Nanobody design against an MGMT family protein

The target is an MGMT family protein from Vibrionaceae.

Target sequence: MKWNQLLDLLKSSLPLGSITTYGELSDHLFGHREGGQSVRSMLQAAVDSDFTNSRFTNRVIYTNGKVADVNGQIYQLEAEGIEIKDNRVDLSKVKLVTF

Starting nanobody, numbered sequentially along the chain: QWQLVESGGGLVQAGGSLRLSCTASGFTVSSVLMGWYRQTAGNEREWVALITRSGSTSYADSVKGRFTISRDNAKNTVYLQMNSLKPEDTAVYYCTADSDDDGDSDDFLYWGQGTPVTVSS

Backbone model:
């Protein structure tokens, strides 16, 4: 599966102000939560191809709520109304999309 | 230090078979998610097959029924058996190791150096 199909999933499933996690995507794609680095590699390939894809990939965070400061992710999520404290989202306060 | 070394690539006619090998050092192949990716000329790398710590396997739709991933823990090696090869399977094949457990790892996916496969029509 190429990153295009993963990106299409994000576009159709993650509206502005919602998020998902690498663990949720791994479980959906592979049937297990062991592929988080694999998912992240696919999402970065999408951004490397066209940086505007970061608009969708930035809505994917770590399963424990941690947010990396790459591709403008923190700035975008705050602009979308998601509160971030110490590079972490409180998952109980956001629209967390599962598949 | 972690290393992944692929071997077994080469030139094969359409309809033929190849078996790729990936030997790991520095870690045990059953302790991580092992996989195979491929990259065709001018395109991005795409995943092909994965094998979990427990031995469960998954495949990209384009290779289901033709490719089989397996693991030999005694040799610390994973294999990709590629049958019914098509010209579209022509790519550099990379072995990978994903040390993530639950989507919380900020480490990068580990990659081998790749082994080229050419399928002629």
């Amino acid at each position: 599966m190429k990153w295009n199909q993963l990106l299409d999933l994000l576009k159709s499933s993650l509206p502005l102000g919602s998020i998902t996690t690498y663990g949720e995507l791994s479980d959906h794609l592979f049937g297990h939560r062991e592929g988080g680095q694999s998912v992240r590699s696919m999402l970065q390939a999408a951004v490397d191809s066209d940086f505007t894809n970061s608009r969708f990939t930035n809505r994917v965070i770590y399963t424990n709520g941690k947010v990396a400061d790459v591709n403008g992710q923190i700035y975008q999520l705050e602009a979308e109304g998601i509160e971030i404290k110490d590079n972490r989202v409180d998952l109980s306060k956001v629209k967390l999309v599962t598949f | 230090q972690w290393q992944l070394v692929e071997s077994g690539g080469g030139l094969v006619q359409a309809g033929g078979s190849l078996r790729l090998s990936c030997t790991a050092s520095g870690f045990t192949v059953s302790s991580v998610l092992m996989g195979w990716y491929r990259q065709t000329a001018g395109n991005e790398r795409e995943w092909v097959a994965l094998i979990t710590r427990s031995g469960s396997t998954s495949y990209a739709d384009s290779v289901k029924g033709r490719f089989t991933i397996s693991r030999d823990n005694a040799k610390n090696t994973v294999y990709l058996q590629m049958n019914s090869l098509k010209p579209e399977d022509t790519a550099v094949y990379y072995c990978t190791a994903d040390s993530d457990d639950d989507g919380d790892s900020d480490d990068f996916l580990y990659w081998g150096q790749g082994t080229p496969v050419t399928v002629s029509s």

All structures and binding outcomes here are computer predictions, not measurements.

What happens with glycine in place of Phe108, in the binder's CDR3 loop?

Result: Predicted affinity decreases sharply. The phenylalanine ring rests against target Arg40, and with glycine the binder cannot be placed reliably. Glycine both removes the side chain and loosens the backbone, and either could matter. The starting design remains the parent, the best design so far and the basis of the next trial.

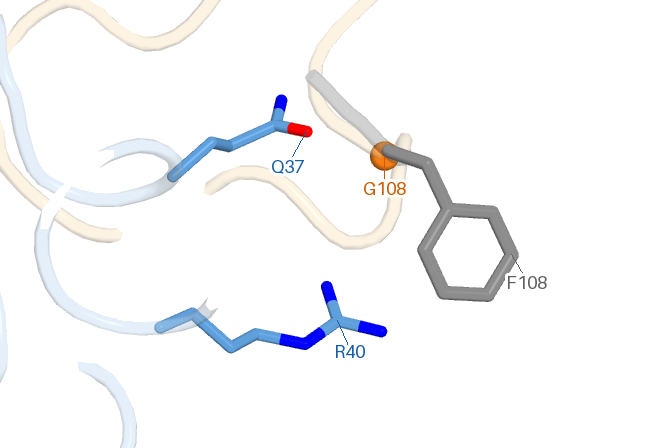
Glycine in place of Phe108 beside target Gln37 and Arg40, with the old side chain gray, the new residue orange and the target blue. These views use one predicted model apiece and draw its polar contacts as dashes; the text goes by what most predictions agree on, which may be fewer bonds.

What about serine in place of Gly103, also in CDR3?

Result: There is a large decrease in predicted affinity. The glycine backbone hydrogen-bonds to target Thr63, whereas the serine variant has no dependable binding arrangement. This stretch of loop may need a shape that glycine adopts most easily.

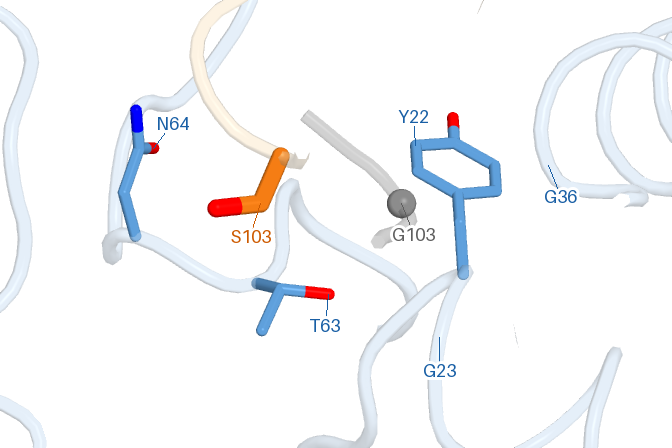
Serine in place of Gly103, laid onto the parent's pose, with target Tyr22, Gly23, Gly36, Thr63 and Asn64.

How does serine in place of Thr52, in CDR2, fare?

Result: Predicted affinity increases, and this variant becomes the parent. Threonine touches target His32 and Glu34, while serine, a methyl group smaller, touches only His32. Binder Asp98 gains a hydrogen bond to the backbone of target Gly36, and the backbone of binder Ser105 gains one to target Arg40, although binder Phe108 loses contact with that arginine. The smaller residue may let the loops settle more closely.

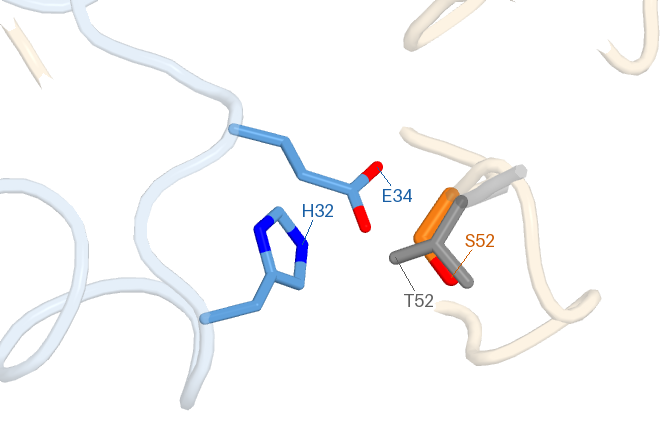
Serine in place of Thr52, with target His32 and Glu34.

What does alanine in place of Leu33, in CDR1, do?

Result: It increases predicted affinity and is carried forward alongside Ser52. Leucine meets target His32 and Glu34, and alanine reaches only Glu34. Binder Leu50 now touches target His32, binder Ser58 meets target Phe30, and binder Tyr37 hydrogen-bonds to the backbone of target Ser38. Less bulk seems to let these neighbours approach, outweighing a lost salt bridge between binder Arg53 and target Glu34.

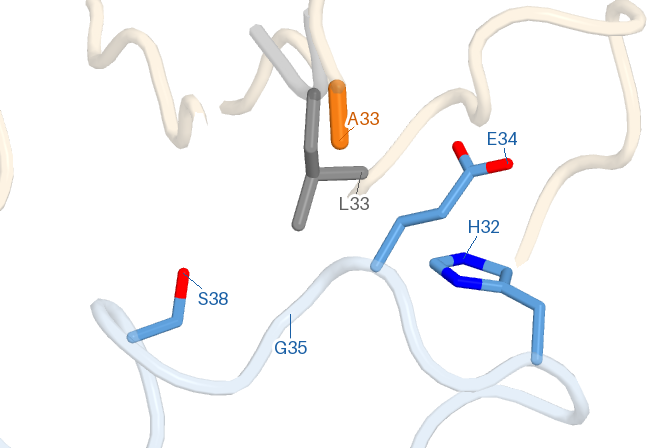
Alanine in place of Leu33, with target His32, Glu34, Gly35 and Ser38.

What follows from threonine in place of Asp100, in CDR3?

Result: Predicted affinity decreases greatly. Aspartate hydrogen-bonds to the backbone of target Gly36 and lies against Gly36 and Gln37, but threonine holds no lasting contact. The binder shifts: its framework Trp47 trades a backbone bond with target Met1 for contacts with Ser38 and Met42, and its Glu44 leaves target Trp3. A hydroxyl is probably a poor substitute for the carboxylate, a strong acceptor for backbone NH groups.

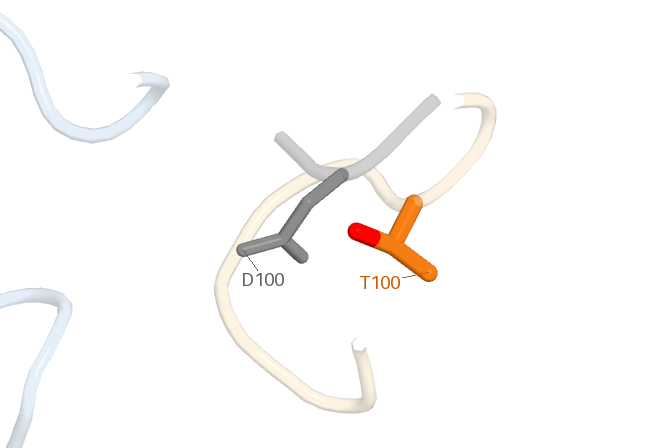
Threonine in place of Asp100, with the parent laid onto the new pose.

And histidine in place of the binder's Asp100?

Result: A steep decrease in predicted affinity follows. Histidine finds no stable partner, giving up target Gly36 and Gln37, and the framework's hydrogen bonds to target Met1 and Trp3 disappear. A bulkier, mostly neutral ring apparently cannot do the aspartate's job.

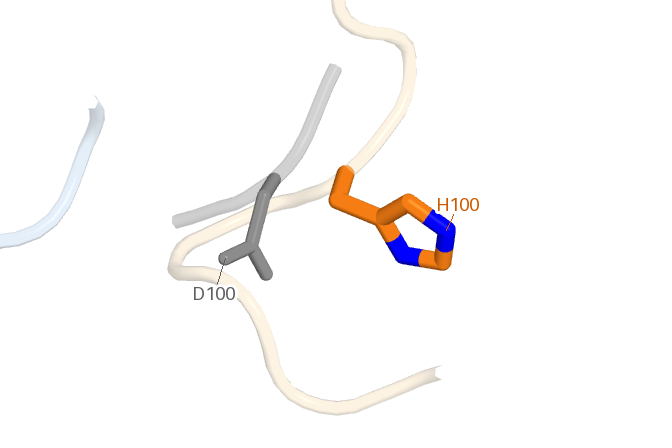
Histidine in place of Asp100, with the parent laid onto the new pose.

What is the effect of glutamine in place of Leu109, in CDR3?

Result: Predicted affinity decreases markedly. Leucine lies across target Gln37, Ser38 and Ser41, while glutamine keeps only Gln37. Binder Tyr37 also loses its bond to target Ser38, and binder Glu44 leaves target Trp3. A branched, nonpolar side chain likely covers this helix surface better than a flexible, polar one.

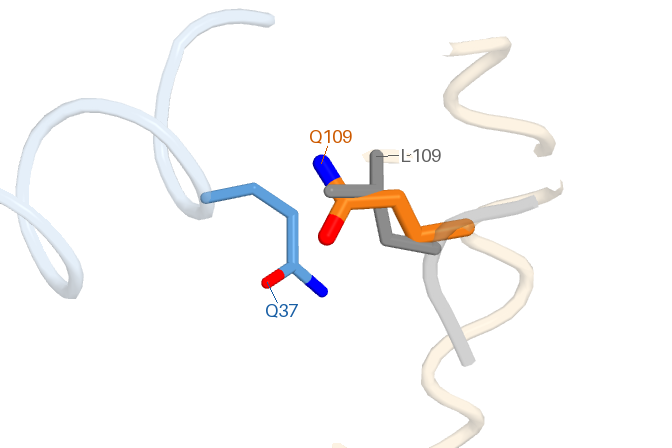
Glutamine in place of Leu109 beside target Gln37, with the parent laid onto the new pose.

How does the binder respond to methionine in place of Gly103?

Result: Its predicted affinity decreases sharply. Methionine touches target Asn64, but the backbone bonds to Thr63 are gone. Binder Asp100 also loses target Gly36, and binder Ser99 loses a hydrogen bond to target Gln37, suggesting that the long side chain displaces the loop.

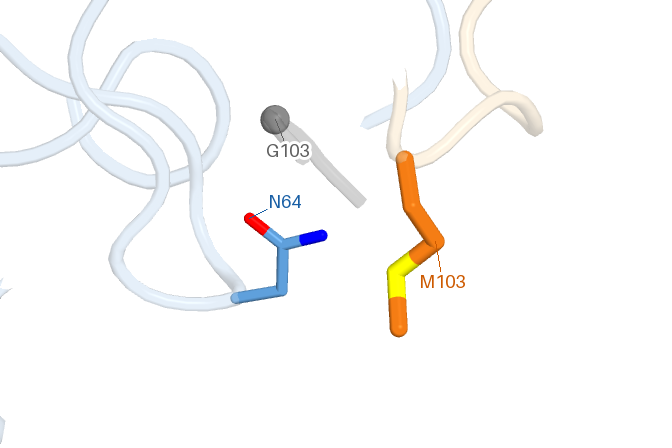
Methionine in place of Gly103 beside target Asn64, with the parent laid onto the new pose.

What does glycine in place of Phe108 do in the parent carrying Ala33 and Ser52?

Result: Predicted affinity decreases. The ring's contact with target Arg40 gives way to a hydrogen bond from the glycine backbone to target Gln37. Framework contacts rearrange, with binder Glu44 leaving target Trp3 and binder Glu46 moving from target Lys2 to Met1. Added flexibility may cost more than the new bond returns.

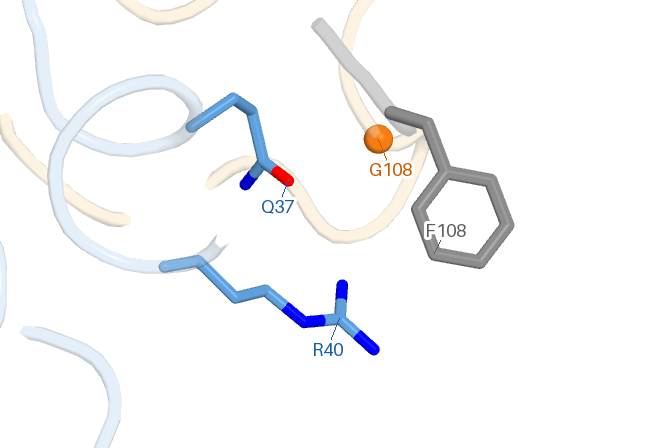
Glycine in place of Phe108, with target Gln37 and Arg40.

What happens with proline in place of Asp101, in CDR3?

Result: The replacement greatly decreases predicted affinity. Aspartate only grazes target Arg33 and Glu34, yet the proline variant yields no trustworthy complex. Such faint contacts do not explain the loss, and proline's rigid backbone may distort the loop.

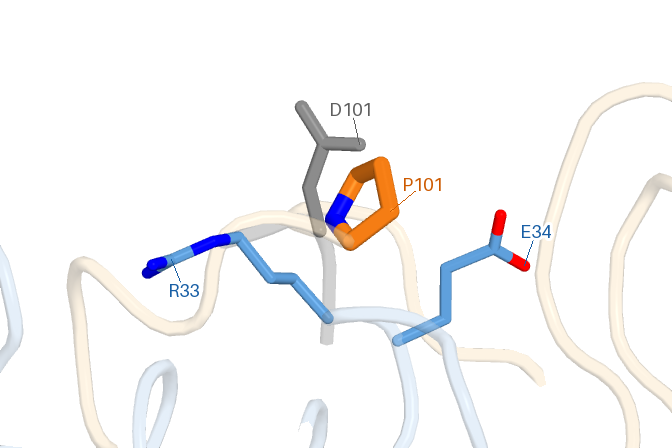
Proline in place of Asp101, with target Arg33 and Glu34.

What about lysine in place of the binder's Gly103?

Result: Predicted affinity decreases steeply. Lysine forfeits the bonds to target Thr63 and merely brushes target Lys66, which carries the same charge. The framework's bonds to target Met1 and Trp3 go too. Since uncharged replacements also fare badly here, size or backbone shape is a likelier cause than charge alone.

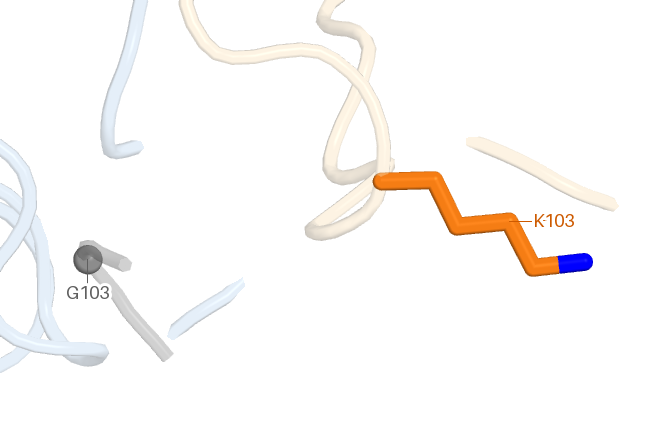
Lysine in place of Gly103, with the parent laid onto the new pose.

How does alanine in place of the binder's Phe108 fare?

Result: Predicted affinity increases, and Ala108 joins Ala33 and Ser52 in the parent. Where the ring leans on target Arg40, alanine only skims Gln37 and Arg40, so the contacts do not explain the gain. Given the glycine trials, one reading is that the ring is dispensable while the backbone restraint of a side chain is useful.

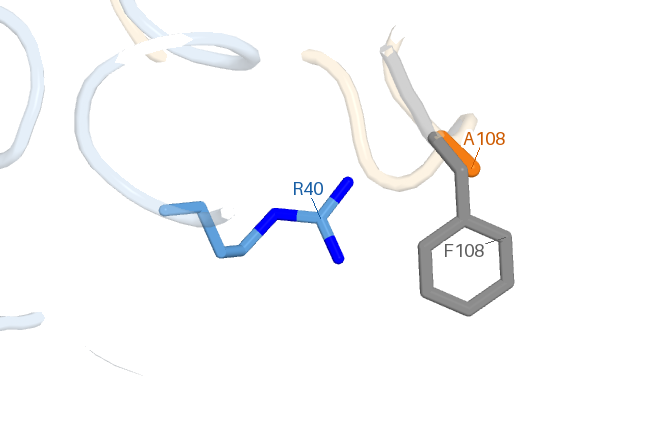
Alanine in place of Phe108, with target Arg40.

And alanine in place of the binder's Gly103?

Result: There is a large decrease in predicted affinity. Alanine keeps the backbone pairing with target Thr63, bonds further to that residue and touches target Tyr22. However, binder Asp100 loses target Gly36, and binder Asp102 loses its backbone pairing with target Arg33. Even a methyl group here appears to disturb the rest of the loop.

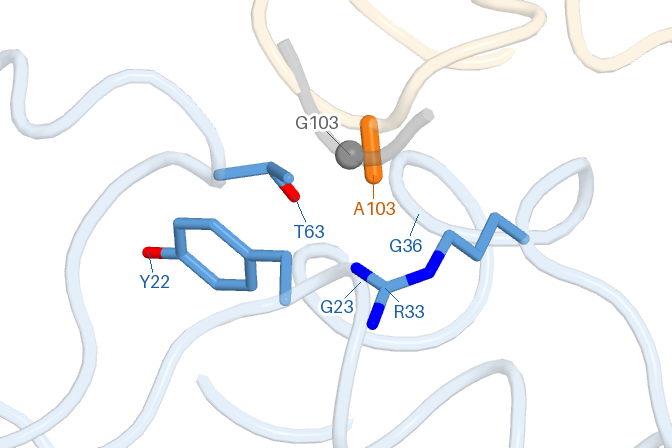
Alanine in place of Gly103, with target Tyr22, Gly23, Arg33, Gly36 and Thr63.

What follows from threonine in place of Ser52, restoring the original CDR2 residue?

Result: Predicted affinity decreases greatly. Serine sits against target His32, and with threonine the binder's position becomes uncertain. The starting design accommodates threonine, so the cost of its methyl group probably depends on the replacements made since.

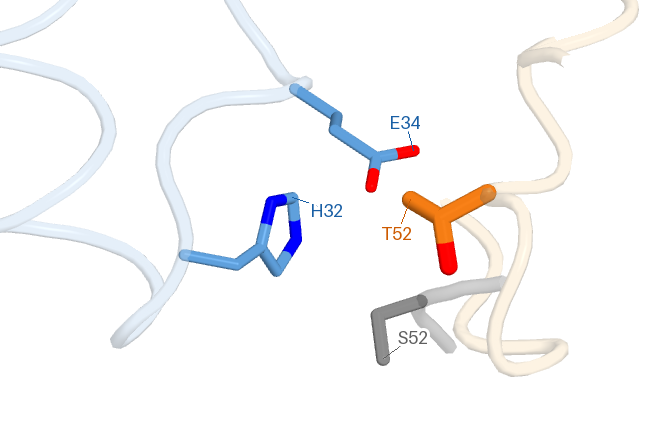
Threonine in place of Ser52, with target His32 and Glu34.

What does proline in place of Asp101 do in the parent carrying Ala108?

Result: It sharply decreases predicted affinity. Proline presses against target Glu34, which aspartate only skims, but its neighbours suffer: binder Asp100 loses target Gly36, and binder Asp102 loses its backbone bond with target Arg33. This supports the idea that position 101 matters through loop shape.

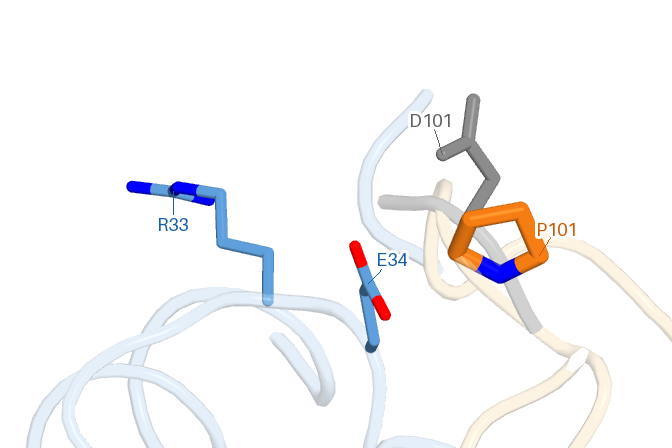
Proline in place of Asp101, with target Arg33 and Glu34.

What is the effect of lysine in place of the binder's Asp100?

Result: Predicted affinity decreases by a wide margin. The long, positive side chain abandons target Gly36 and Gln37 and settles on nothing else. The backbone pairings of binder Asp102 with target Arg33 and binder Gly103 with target Thr63 also break. The short aspartate seems to anchor this whole segment.

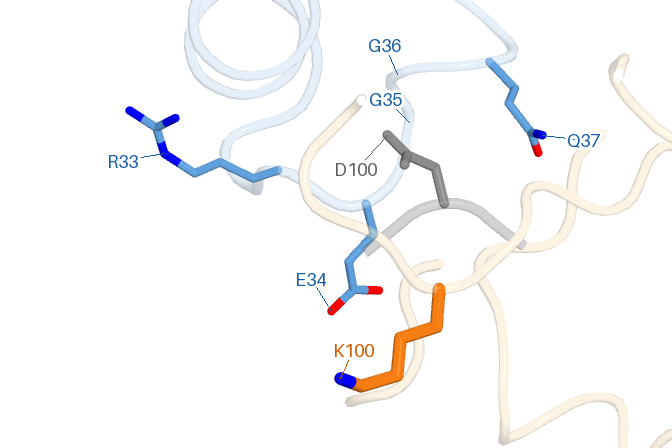
Lysine in place of Asp100, with target Arg33, Glu34, Gly35, Gly36 and Gln37.

What happens with aspartate in place of the binder's Ser52?

Result: A large decrease in predicted affinity follows. Serine fits against target His32, whereas the aspartate variant cannot be placed with confidence. Like threonine, aspartate may be too large here, and nearby target Glu34 could also repel its charge.

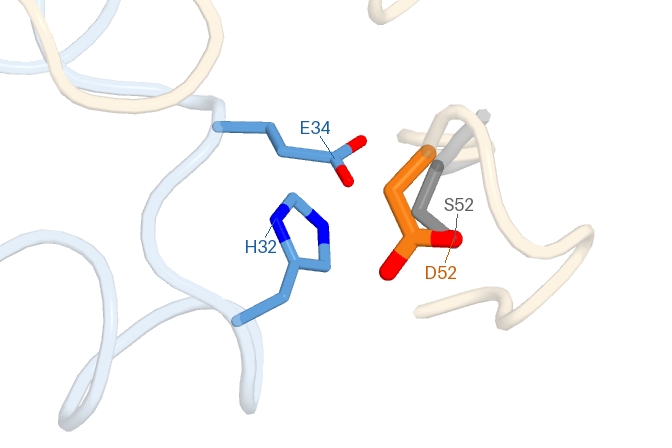
Aspartate in place of Ser52, laid onto the parent's pose, with target His32 and Glu34.

The best design overall has alanine in place of Leu33, serine in place of Thr52 and alanine in place of Phe108. Its predicted affinity is far above that of the start, and its interface is modelled with confidence.

Final sequence: QWQLVESGGGLVQAGGSLRLSCTASGFTVSSVAMGWYRQTAGNEREWVALISRSGSTSYADSVKGRFTISRDNAKNTVYLQMNSLKPEDTAVYYCTADSDDDGDSDDALYWGQGTPVTVSS

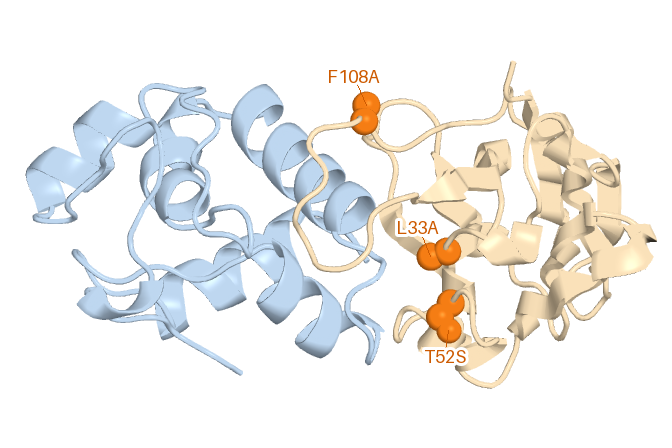
The final complex, with the target pale blue, the binder pale orange and the side chains that differ from the start as orange spheres.

What does this target want from a binder?

The predictions favor a CDR3 that hydrogen-bonds to exposed target backbone. Binder Asp98 and Asp100 engage the helix at target Gly36 to Ser38, binder Asp102 pairs and forms a salt bridge with target Arg33, and binder Gly103 and Asp104 hold the loop at target Thr63 and Asn64. Among the residues tried, the predictions prefer aspartate at binder position 100, glycine at 103 and nonpolar leucine at 109.

They also favor small side chains at binder positions 33 and 52, facing target His32 and Glu34, and alanine over phenylalanine or glycine at 108. The framework contributes as well, with binder Trp47 against target Met1 and Phe30 and binder Glu44 against target Trp3, though no trial tests these directly.

The changes to avoid in the binder, on these predictions, are a side chain at 103, proline at 101, loss of the carboxylate at 100, glutamine at 109 and added bulk at 52. A new contact alone is a poor guide: the salt bridge from binder Arg53 to target Glu34 returns in several variants of much lower predicted affinity and is absent from the best design.